An arginine projecting from a helix was the landmark of this site, and the starting nanobody gathered much of its CDR3 loop around it. The target was a sensor histidine kinase from Corynebacterium, possibly just one domain of it. All structures described here were computer models, and all binding outcomes were predictions drawn from them.

Target sequence: TPRRTLPEQVRALAQSAQDRQRALGEPLEVQVNVVDVVGPAAEVVERVVREGLSNVVRHAHASKAVVTVDKLGDTVTVDVFDNGRGMSGKEGFGLRGLRARVEEAGGELSVEGNVLAATLPIQRKEAP

Starting nanobody: EVQLQESGGGLVQAGGSLRLSCAASGRSISLLTMGWFRQAPGKEREFVAEISRSGGSTYYADSVKGRFTISRDNAKNTVYLQMNSLKPEDTAVYYCAASDYDDPLMDYWGQGTQVTVSS

Here is the predicted structure of the unmutated complex.
Amino acid sequence: TPRRTLPEQVRALAQSAQDRQRALGEPLEVQVNVVDVVGPAAEVVERVVREGLSNVVRHAHASKAVVTVDKLGDTVTVDVFDNGRGMSGKEGFGLRGLRARVEEAGGELSVEGNVLAATLPIQRKEAP
Amino acid sequence: EVQLQESGGGLVQAGGSLRLSCAASGRSISLLTMGWFRQAPGKEREFVAEISRSGGSTYYADSVKGRFTISRDNAKNTVYLQMNSLKPEDTAVYYCAASDYDDPLMDYWGQGTQVTVSS
Repeated sequence: TPRRTLPEQVRALAQSAQDRQRALGEPLEVQVNVVDVVGPAAEVVERVVREGLSNVVRHAHASKAVVTVDKLGDTVTVDVFDNGRGMSGKEGFGLRGLRARVEEAGGELSVEGNVLAATLPIQRKEAP
Repeated sequence: EVQLQESGGGLVQAGGSLRLSCAASGRSISLLTMGWFRQAPGKEREFVAEISRSGGSTYYADSVKGRFTISRDNAKNTVYLQMNSLKPEDTAVYYCAASDYDDPLMDYWGQGTQVTVSS
């Protein structure tokens, strides 16, 4: 059975977040704007989306989140925004591990307020 | 690959109790966040309960708080949902779910077990 494409996986993650928050009485709308990305970059993008949505459901008390994945030339950008109370400024174990993963793939991770964002090359290879 | 198999569903009268089981294979549930979801005919699947990898945190949908209890038995690699004071609106297919991460977003799903509560 083929694996889900990146857009299919991101939509599944968004749906899971919405379902959980609705059941808890804290409804969340997650808007998804995701282009397909294939290859090793897609796995890193999925991890960024997952960490961002996990933070939203655990901490932000948000009513809306927006996940955006786009391609600009050979670079992928991924952003997870929420309208909640934002990050407290300290990276936990999840964000530190994610930053290392993104940097290993040749990218950068940033966390500012209500946005978790990354950029990385589409076809980054491990060092030869 | 994690595989999940639910059991314990059936027909029960309102006010009754039922215990669902979810046997996991492929990985120890001590490494997984585990949860239960349900889907009634014609409705969207909804969250029911969740237990963290450590077992220290549990979360319940408002509609089941005080009536349902999620628990785990790591030795049997099994998660349970004890359902008490059942109501007709609890009628649904119940799904076990799990996540690789210590977060609430689920990666793996079982096939489901039917629970029918008659009035």

Both chains were numbered sequentially, without an antibody numbering scheme. The landmark was the target's Arg50, which formed salt bridges with the binder's Asp103 and Asp107 and also met its Ser99, Tyr101 and Leu105. The target's Arg20 paired with Glu50 of CDR2, while the binder's framework rested against the target's Ala23. Each variant was built on the running best, initially this starting design.

## Variant 1: three CDR3 positions

Judged against the running best, Y101Q+P104E+L105M conferred greatly diminished predicted binding. The binder's Tyr101 had packed against the target's Arg50, Pro104 against Arg20, Val57 and Arg58, and Leu105 against Ser16, Ala17, Arg50 and Leu53. The variant could not be placed reliably, so its new contacts were unknown. Removing an aromatic ring, a rigid proline and a branched hydrophobe together may have unsettled the loop, and the starting design was kept.

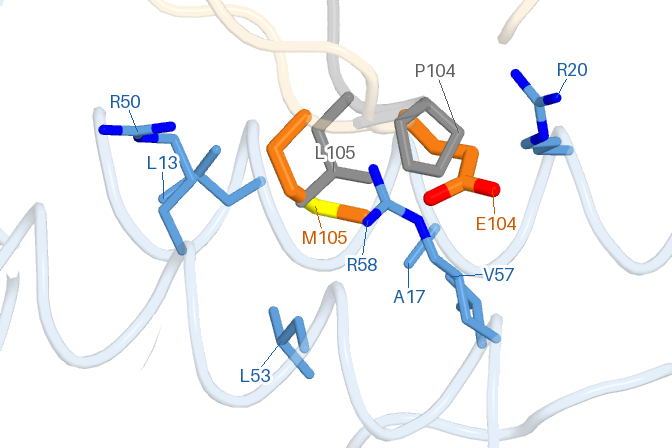
L105M and P104E near the target's Leu13, Arg20, Arg50 and Val57, with old side chains in gray, new ones in orange and target residues in blue. Each close-up shows one of several predicted models, with close polar atoms joined by dashes; a bond that most other predictions lack is treated as absent in the text.

## Variant 2: position 59 in CDR2

Per the model, binding after Y59V moved upward. The binder's Tyr59 had only grazed the target's Arg20, whereas valine packed against Leu24. A compact hydrophobe probably suited that leucine better than a long, polar-tipped ring did. In CDR3, Tyr101 also gained contact with the target's Arg47, and Leu105 with Ser54. This variant became the running best.

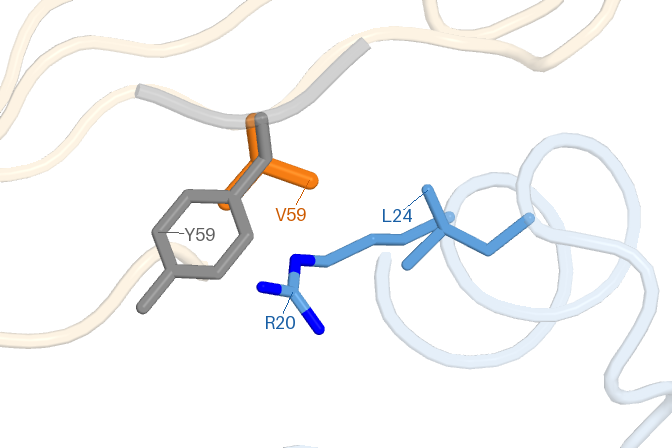
Y59V beside the target's Arg20 and Leu24.

## Variant 3: positions 101, 104 and 107

With Y101W+P104R+D107S, the binder likely ranked far below the running best. Its Tyr101 had lain against the target's Arg47 and Arg50, and Pro104 against Arg20 and Val57. Asp107 had formed a salt bridge with Arg50, though close to the like-charged Glu46. No dependable complex emerged. Removing an acid and adding a base plausibly suited this arginine-rich surface poorly, and the mutations were dropped.

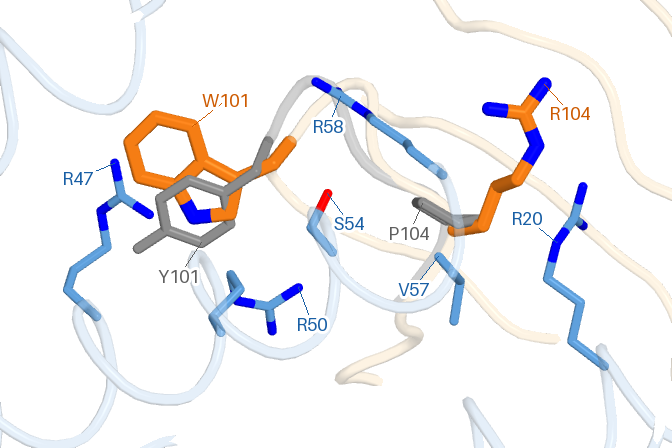
P104R and Y101W with the target's Arg20, Arg47, Arg50, Val57 and Arg58.

## Variant 4: position 104 alone

Given P104R, the model expected sharply diminished binding. The proline's packing against the target's Arg20 and Val57 gave way to an uncertain placement of the binder. This mutation was therefore enough to cause a large predicted loss without its earlier partners. Arginine could have been repelled by Arg20 and Arg58, but glutamate had also appeared here in a poorly ranked variant, so losing proline's compact, backbone-constraining ring may have mattered too. Pro104 stayed.

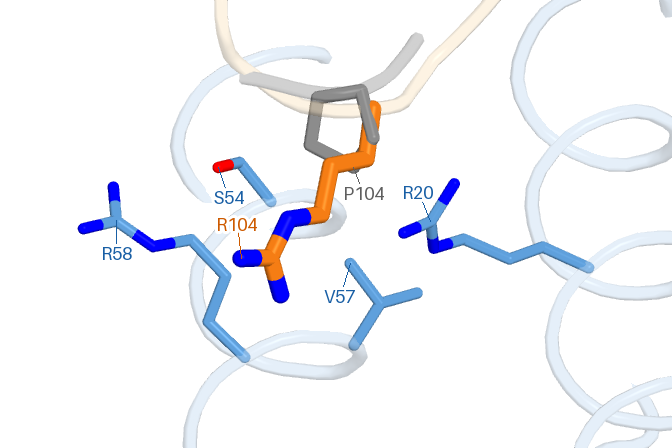
P104R among the target's Arg20, Ser54, Val57 and Arg58.

## Variant 5: position 103 alone

Once D103G was in the sequence, predicted affinity was lower. The binder's Asp103 had packed against the target's Arg50 and Ser54 and formed a salt bridge with Arg50, while glycine merely brushed Arg58. The binder's Pro104 picked up Ser54, but Leu105 lost its packing on Arg50. Glycine offered neither charge nor side-chain surface and may have loosened the loop, so it was not retained.

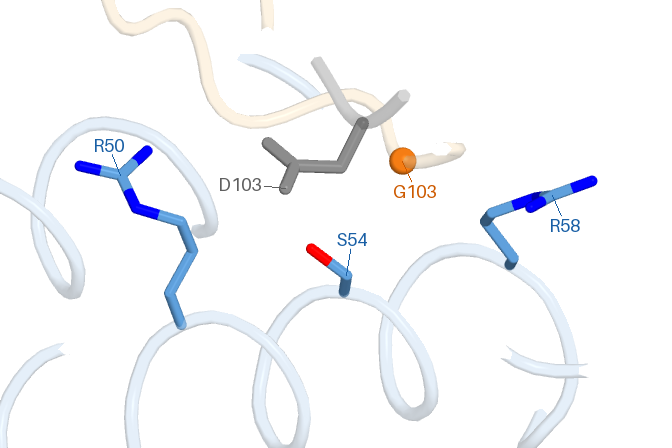
D103G near the target's Arg50, Ser54 and Arg58.

## Variant 6: positions 101 and 105

According to the prediction, Y101F+L105I made the binder much worse at holding the target. Its Tyr101 had covered the target's Arg47 and Arg50. Leu105 had fitted among Leu13, Ser16, Ala17, Arg50, Leu53 and Ser54, with a backbone hydrogen bond to Arg50. The model found no convincing arrangement for the variant, which was set aside. Both changes looked conservative, but phenylalanine lacked the hydroxyl and isoleucine branched closer to the backbone, and either could have been responsible.

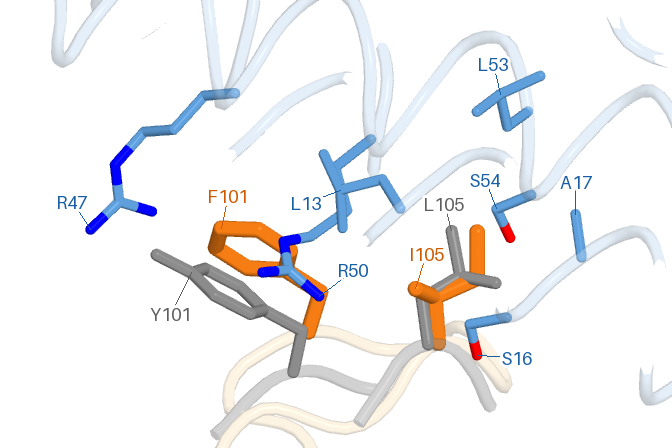
L105I and Y101F with the target's Leu13, Ser16, Arg47, Arg50 and Leu53.

## Variant 7: positions 59 and 105

Against the running best, V59L+L105G conferred far weaker predicted binding. The binder's Val59 had touched the target's Leu24, and Leu105 had filled the space between the helices bearing Leu13 and Leu53. The variant's position on the target was unresolved. Emptying that space seemed the likelier cause, although the longer side chain at 59 could have contributed. Neither mutation was kept.

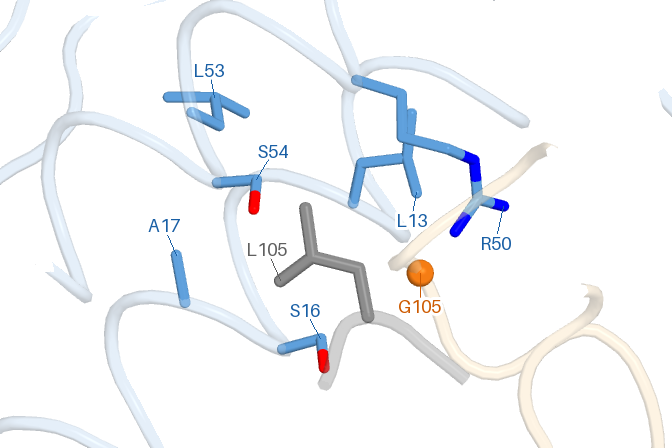
L105G, with the variant laid onto the earlier design's pose, near the target's Leu13, Ser16, Ala17 and Leu53.

## Variant 8: positions 103 and 106

Modeled binding after D103L+M106I moved steeply downward. Leucine could not reproduce the salt bridge from the binder's Asp103 to the target's Arg50, while Met106 had made only glancing contact with Ser16. No trustworthy pose was obtained. The lost charge pairing was one possible cause, and a change in loop shape from isoleucine was another. The running best stood.

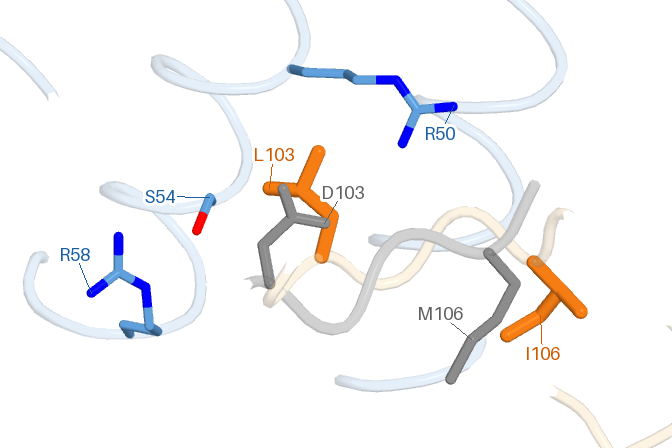
D103L and M106I with the target's Arg50, Ser54 and Arg58.

## Variant 9: positions 102, 103 and 105

With D102E+D103W+L105V, the binder likely ranked below the running best. The backbone hydrogen bond from its residue 102 to the target's Arg58 faded to a light touch. Trp103 packed on Ser54 and Val57 but gave up Arg50, and the shorter Val105 retained only Leu13 and Leu53. The binder's Tyr101 also lost Arg47. The new ring apparently could not compensate for the thinner contact around Arg50, and the variant was discarded.

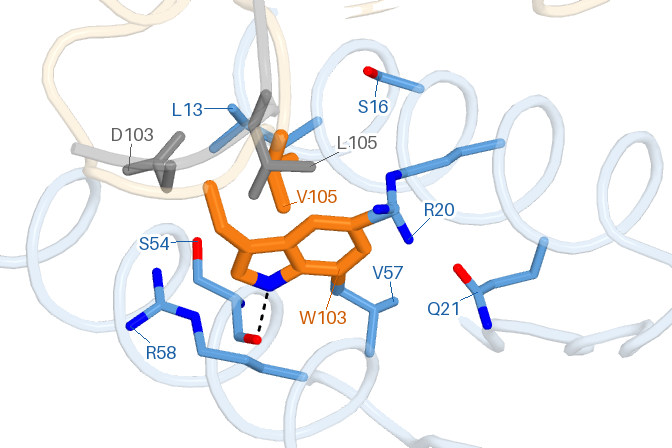
L105V and D103W near the target's Leu13, Ser16, Ser54, Val57 and Arg58.

## Variant 10: positions 50 and 107

Given E50L+D107L, the model expected binding to be greatly diminished. The binder's Glu50 had paired with the target's Arg20, and its Asp107 with the target's Arg50. Leucine could form neither salt bridge, and the variant had no well-defined docking position. Charge complementarity probably mattered, though the two acids were not tested separately. Both were retained.

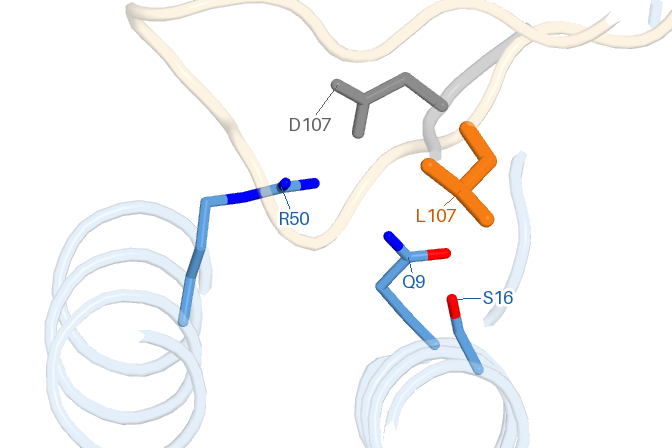
D107L, with the variant laid onto the earlier design's pose, near the target's Gln9, Ser16 and Arg50.

## Variant 11: positions 52 and 103

Once S52Y+D103Q was in the sequence, computed affinity was higher. The binder's Ser52 had made no steady contact, whereas tyrosine just reached the target's Arg20 and Arg58. Gln103 preserved packing on Arg50 and Ser54 without the salt bridge. Elsewhere, the binder's Phe47 gained Leu24 and Pro104 gained Arg58, while Leu105 lost its packing on Arg50. The added contacts may have outweighed the losses, but neither mutation could be credited alone. Both entered the running best.

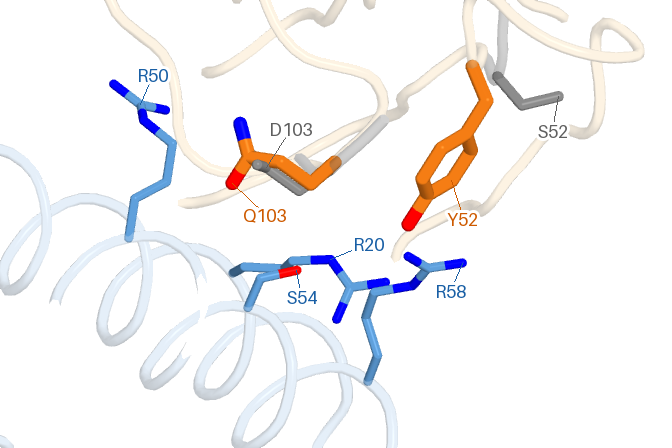
D103Q and S52Y with the target's Arg20, Arg50, Ser54 and Arg58.

## Variant 12: positions 52, 99 and 102

According to the prediction, Y52N+S99Y+D102W left the binder far less able to hold the target. All three original residues had made only faint contact: Tyr52 with the target's Arg20 and Arg58, Ser99 with Arg50, and Asp102 with Arg58. The variant could not be docked with confidence and was dropped. Those light contacts did not explain so large a loss, although two new bulky rings might have distorted CDR3.

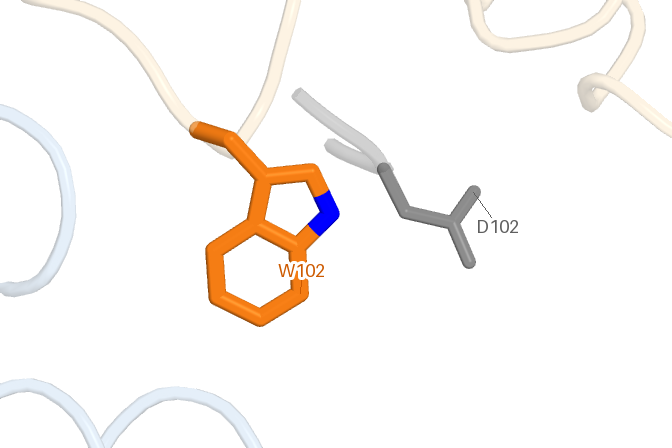
D102W, with the variant laid onto the earlier design's pose and no target residue close enough to be drawn.

## Variant 13: position 105 alone

Judged against the running best, L105Y conferred improved predicted binding. Tyrosine kept the leucine's contacts with the target's Leu13 and Ser16, added Gln9 and Ala12, and hydrogen-bonded to Arg4 in a loop. It gave up Ala17, Leu53, Ser54 and the backbone bond to Arg50.

The binder's Asp102 gained a backbone hydrogen bond to Ser54, plus packing and a salt bridge with Arg58. Meanwhile Pro104 lost Arg58, and framework Glu44 lost its salt bridge with the target's Arg22. Tyrosine's length and polar tip probably reached surface that the aliphatic residues and methionine tried here could not use as well. It was carried forward.

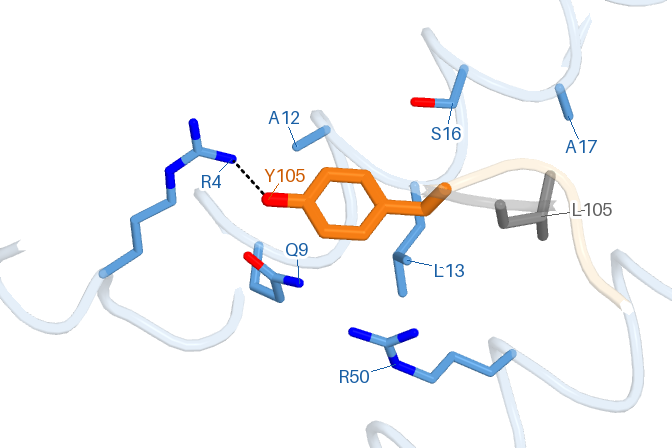
L105Y with the target's Arg4, Gln9, Ala12, Leu13 and Ser16.

## Variant 14: CDR1 and position 103

Per the model, binding after S28T+I29V+Q103D moved strongly upward. Neither CDR1 position touched the target steadily, before or after. The restored Asp103 recovered its salt bridge with the target's Arg50 and added Leu53 to the packing on Arg50 and Ser54. The binder's Ser99 hydrogen-bonded to Arg50, and Tyr105 gained packing and a backbone hydrogen bond there, although Asp102 lost its packing on Arg58. The contacts pointed to aspartate, but an indirect CDR1 effect could not be excluded. All three mutations joined the running best.

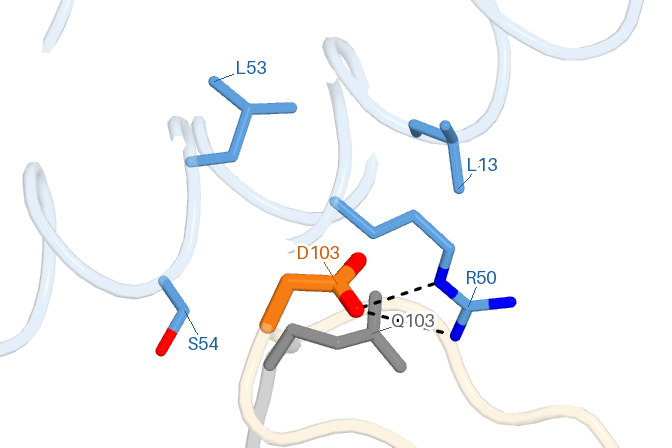
Q103D near the target's Leu13, Arg50, Leu53 and Ser54.

## Variant 15: position 52 alone

With Y52F, the binder likely ranked alongside the running best. By now its Tyr52 hydrogen-bonded to the target's Arg20 and packed against Arg58. Phenylalanine kept only the packing, which suggested that the hydroxyl added little, perhaps because the binder's Glu50 already engaged Arg20. Tyrosine stayed.

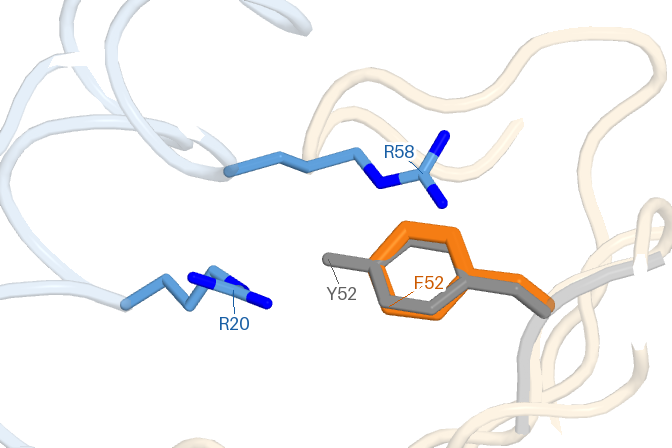
Y52F with the target's Arg20 and Arg58.

## Variant 16: positions 52, 59 and 107

Given Y52W+V59L+D107E, the model expected much weaker binding. The binder's Trp52 still packed on the target's Arg58 and Leu59 on Leu24, but both positions lost Arg20. Glu107 preserved the salt bridge with Arg50. Elsewhere, the binder's Phe47 lost Leu24, Ser99 its hydrogen bond to Arg50, and Asp103 its contact with Leu53. Three larger side chains may together have shifted the binder out of a close fit, and none was kept.

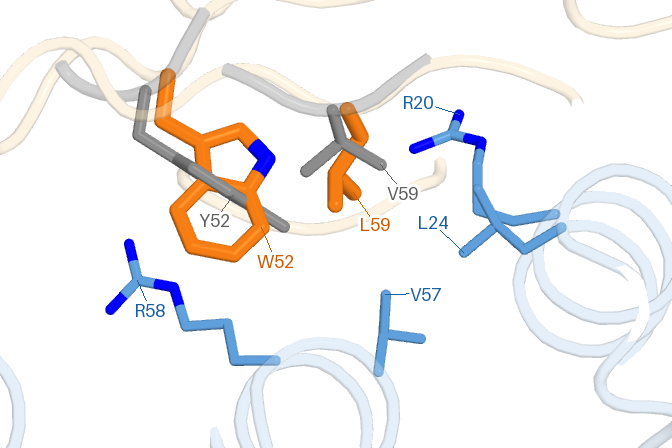
V59L and Y52W near the target's Arg20, Leu24, Val57 and Arg58.

## The final design and the target's preferences

Variant 14 was the best overall, with a confidently modeled interface and far better predicted binding than the start. It carried S28T+I29V+S52Y+Y59V+L105Y, with position 103 back at its original aspartate.

Final nanobody: EVQLQESGGGLVQAGGSLRLSCAASGRTVSLLTMGWFRQAPGKEREFVAEIYRSGGSTVYADSVKGRFTISRDNAKNTVYLQMNSLKPEDTAVYYCAASDYDDPYMDYWGQGTQVTVSS

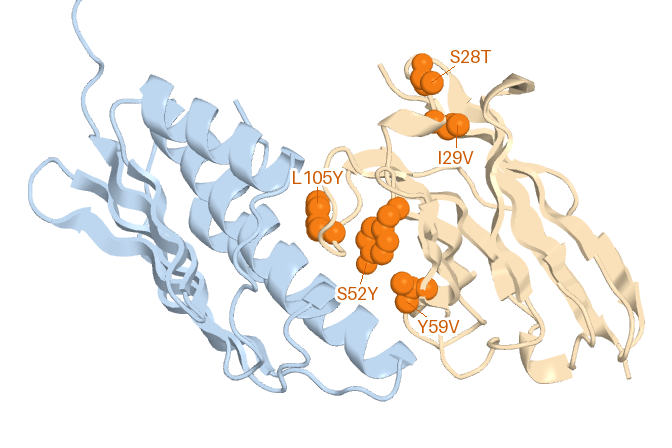
The whole final complex, with the target in pale blue, the binder in pale orange and side chains differing from the start as orange spheres.

The predictions favored acids facing the target's arginines: the binder's Asp103 and Asp107 at Arg50, Glu50 at Arg20, and Asp102 at Arg58. Glutamine at 103 was tolerated in combination, but the best design had aspartate. The binder's Ser99 and Tyr101 completed the setting around Arg50, and Pro104 fitted against Arg20 and Val57.

Position 105 did best with tyrosine, lying along the target's Ala12, Leu13 and Ser16 and reaching Arg4. Position 59 favored a small hydrophobe against Leu24, beside framework contacts from the binder's Phe47, Ala61 and Asp62. At 52, tyrosine and phenylalanine served about equally against Arg58.

The clearest changes to avoid were arginine at 104 and glycine at 103, each predicted to weaken binding alone. On the less direct evidence of combined mutations, the predictions also disfavored replacing the acids with hydrophobes, shrinking residue 105, altering Tyr101, and enlarging several closely fitted side chains at once.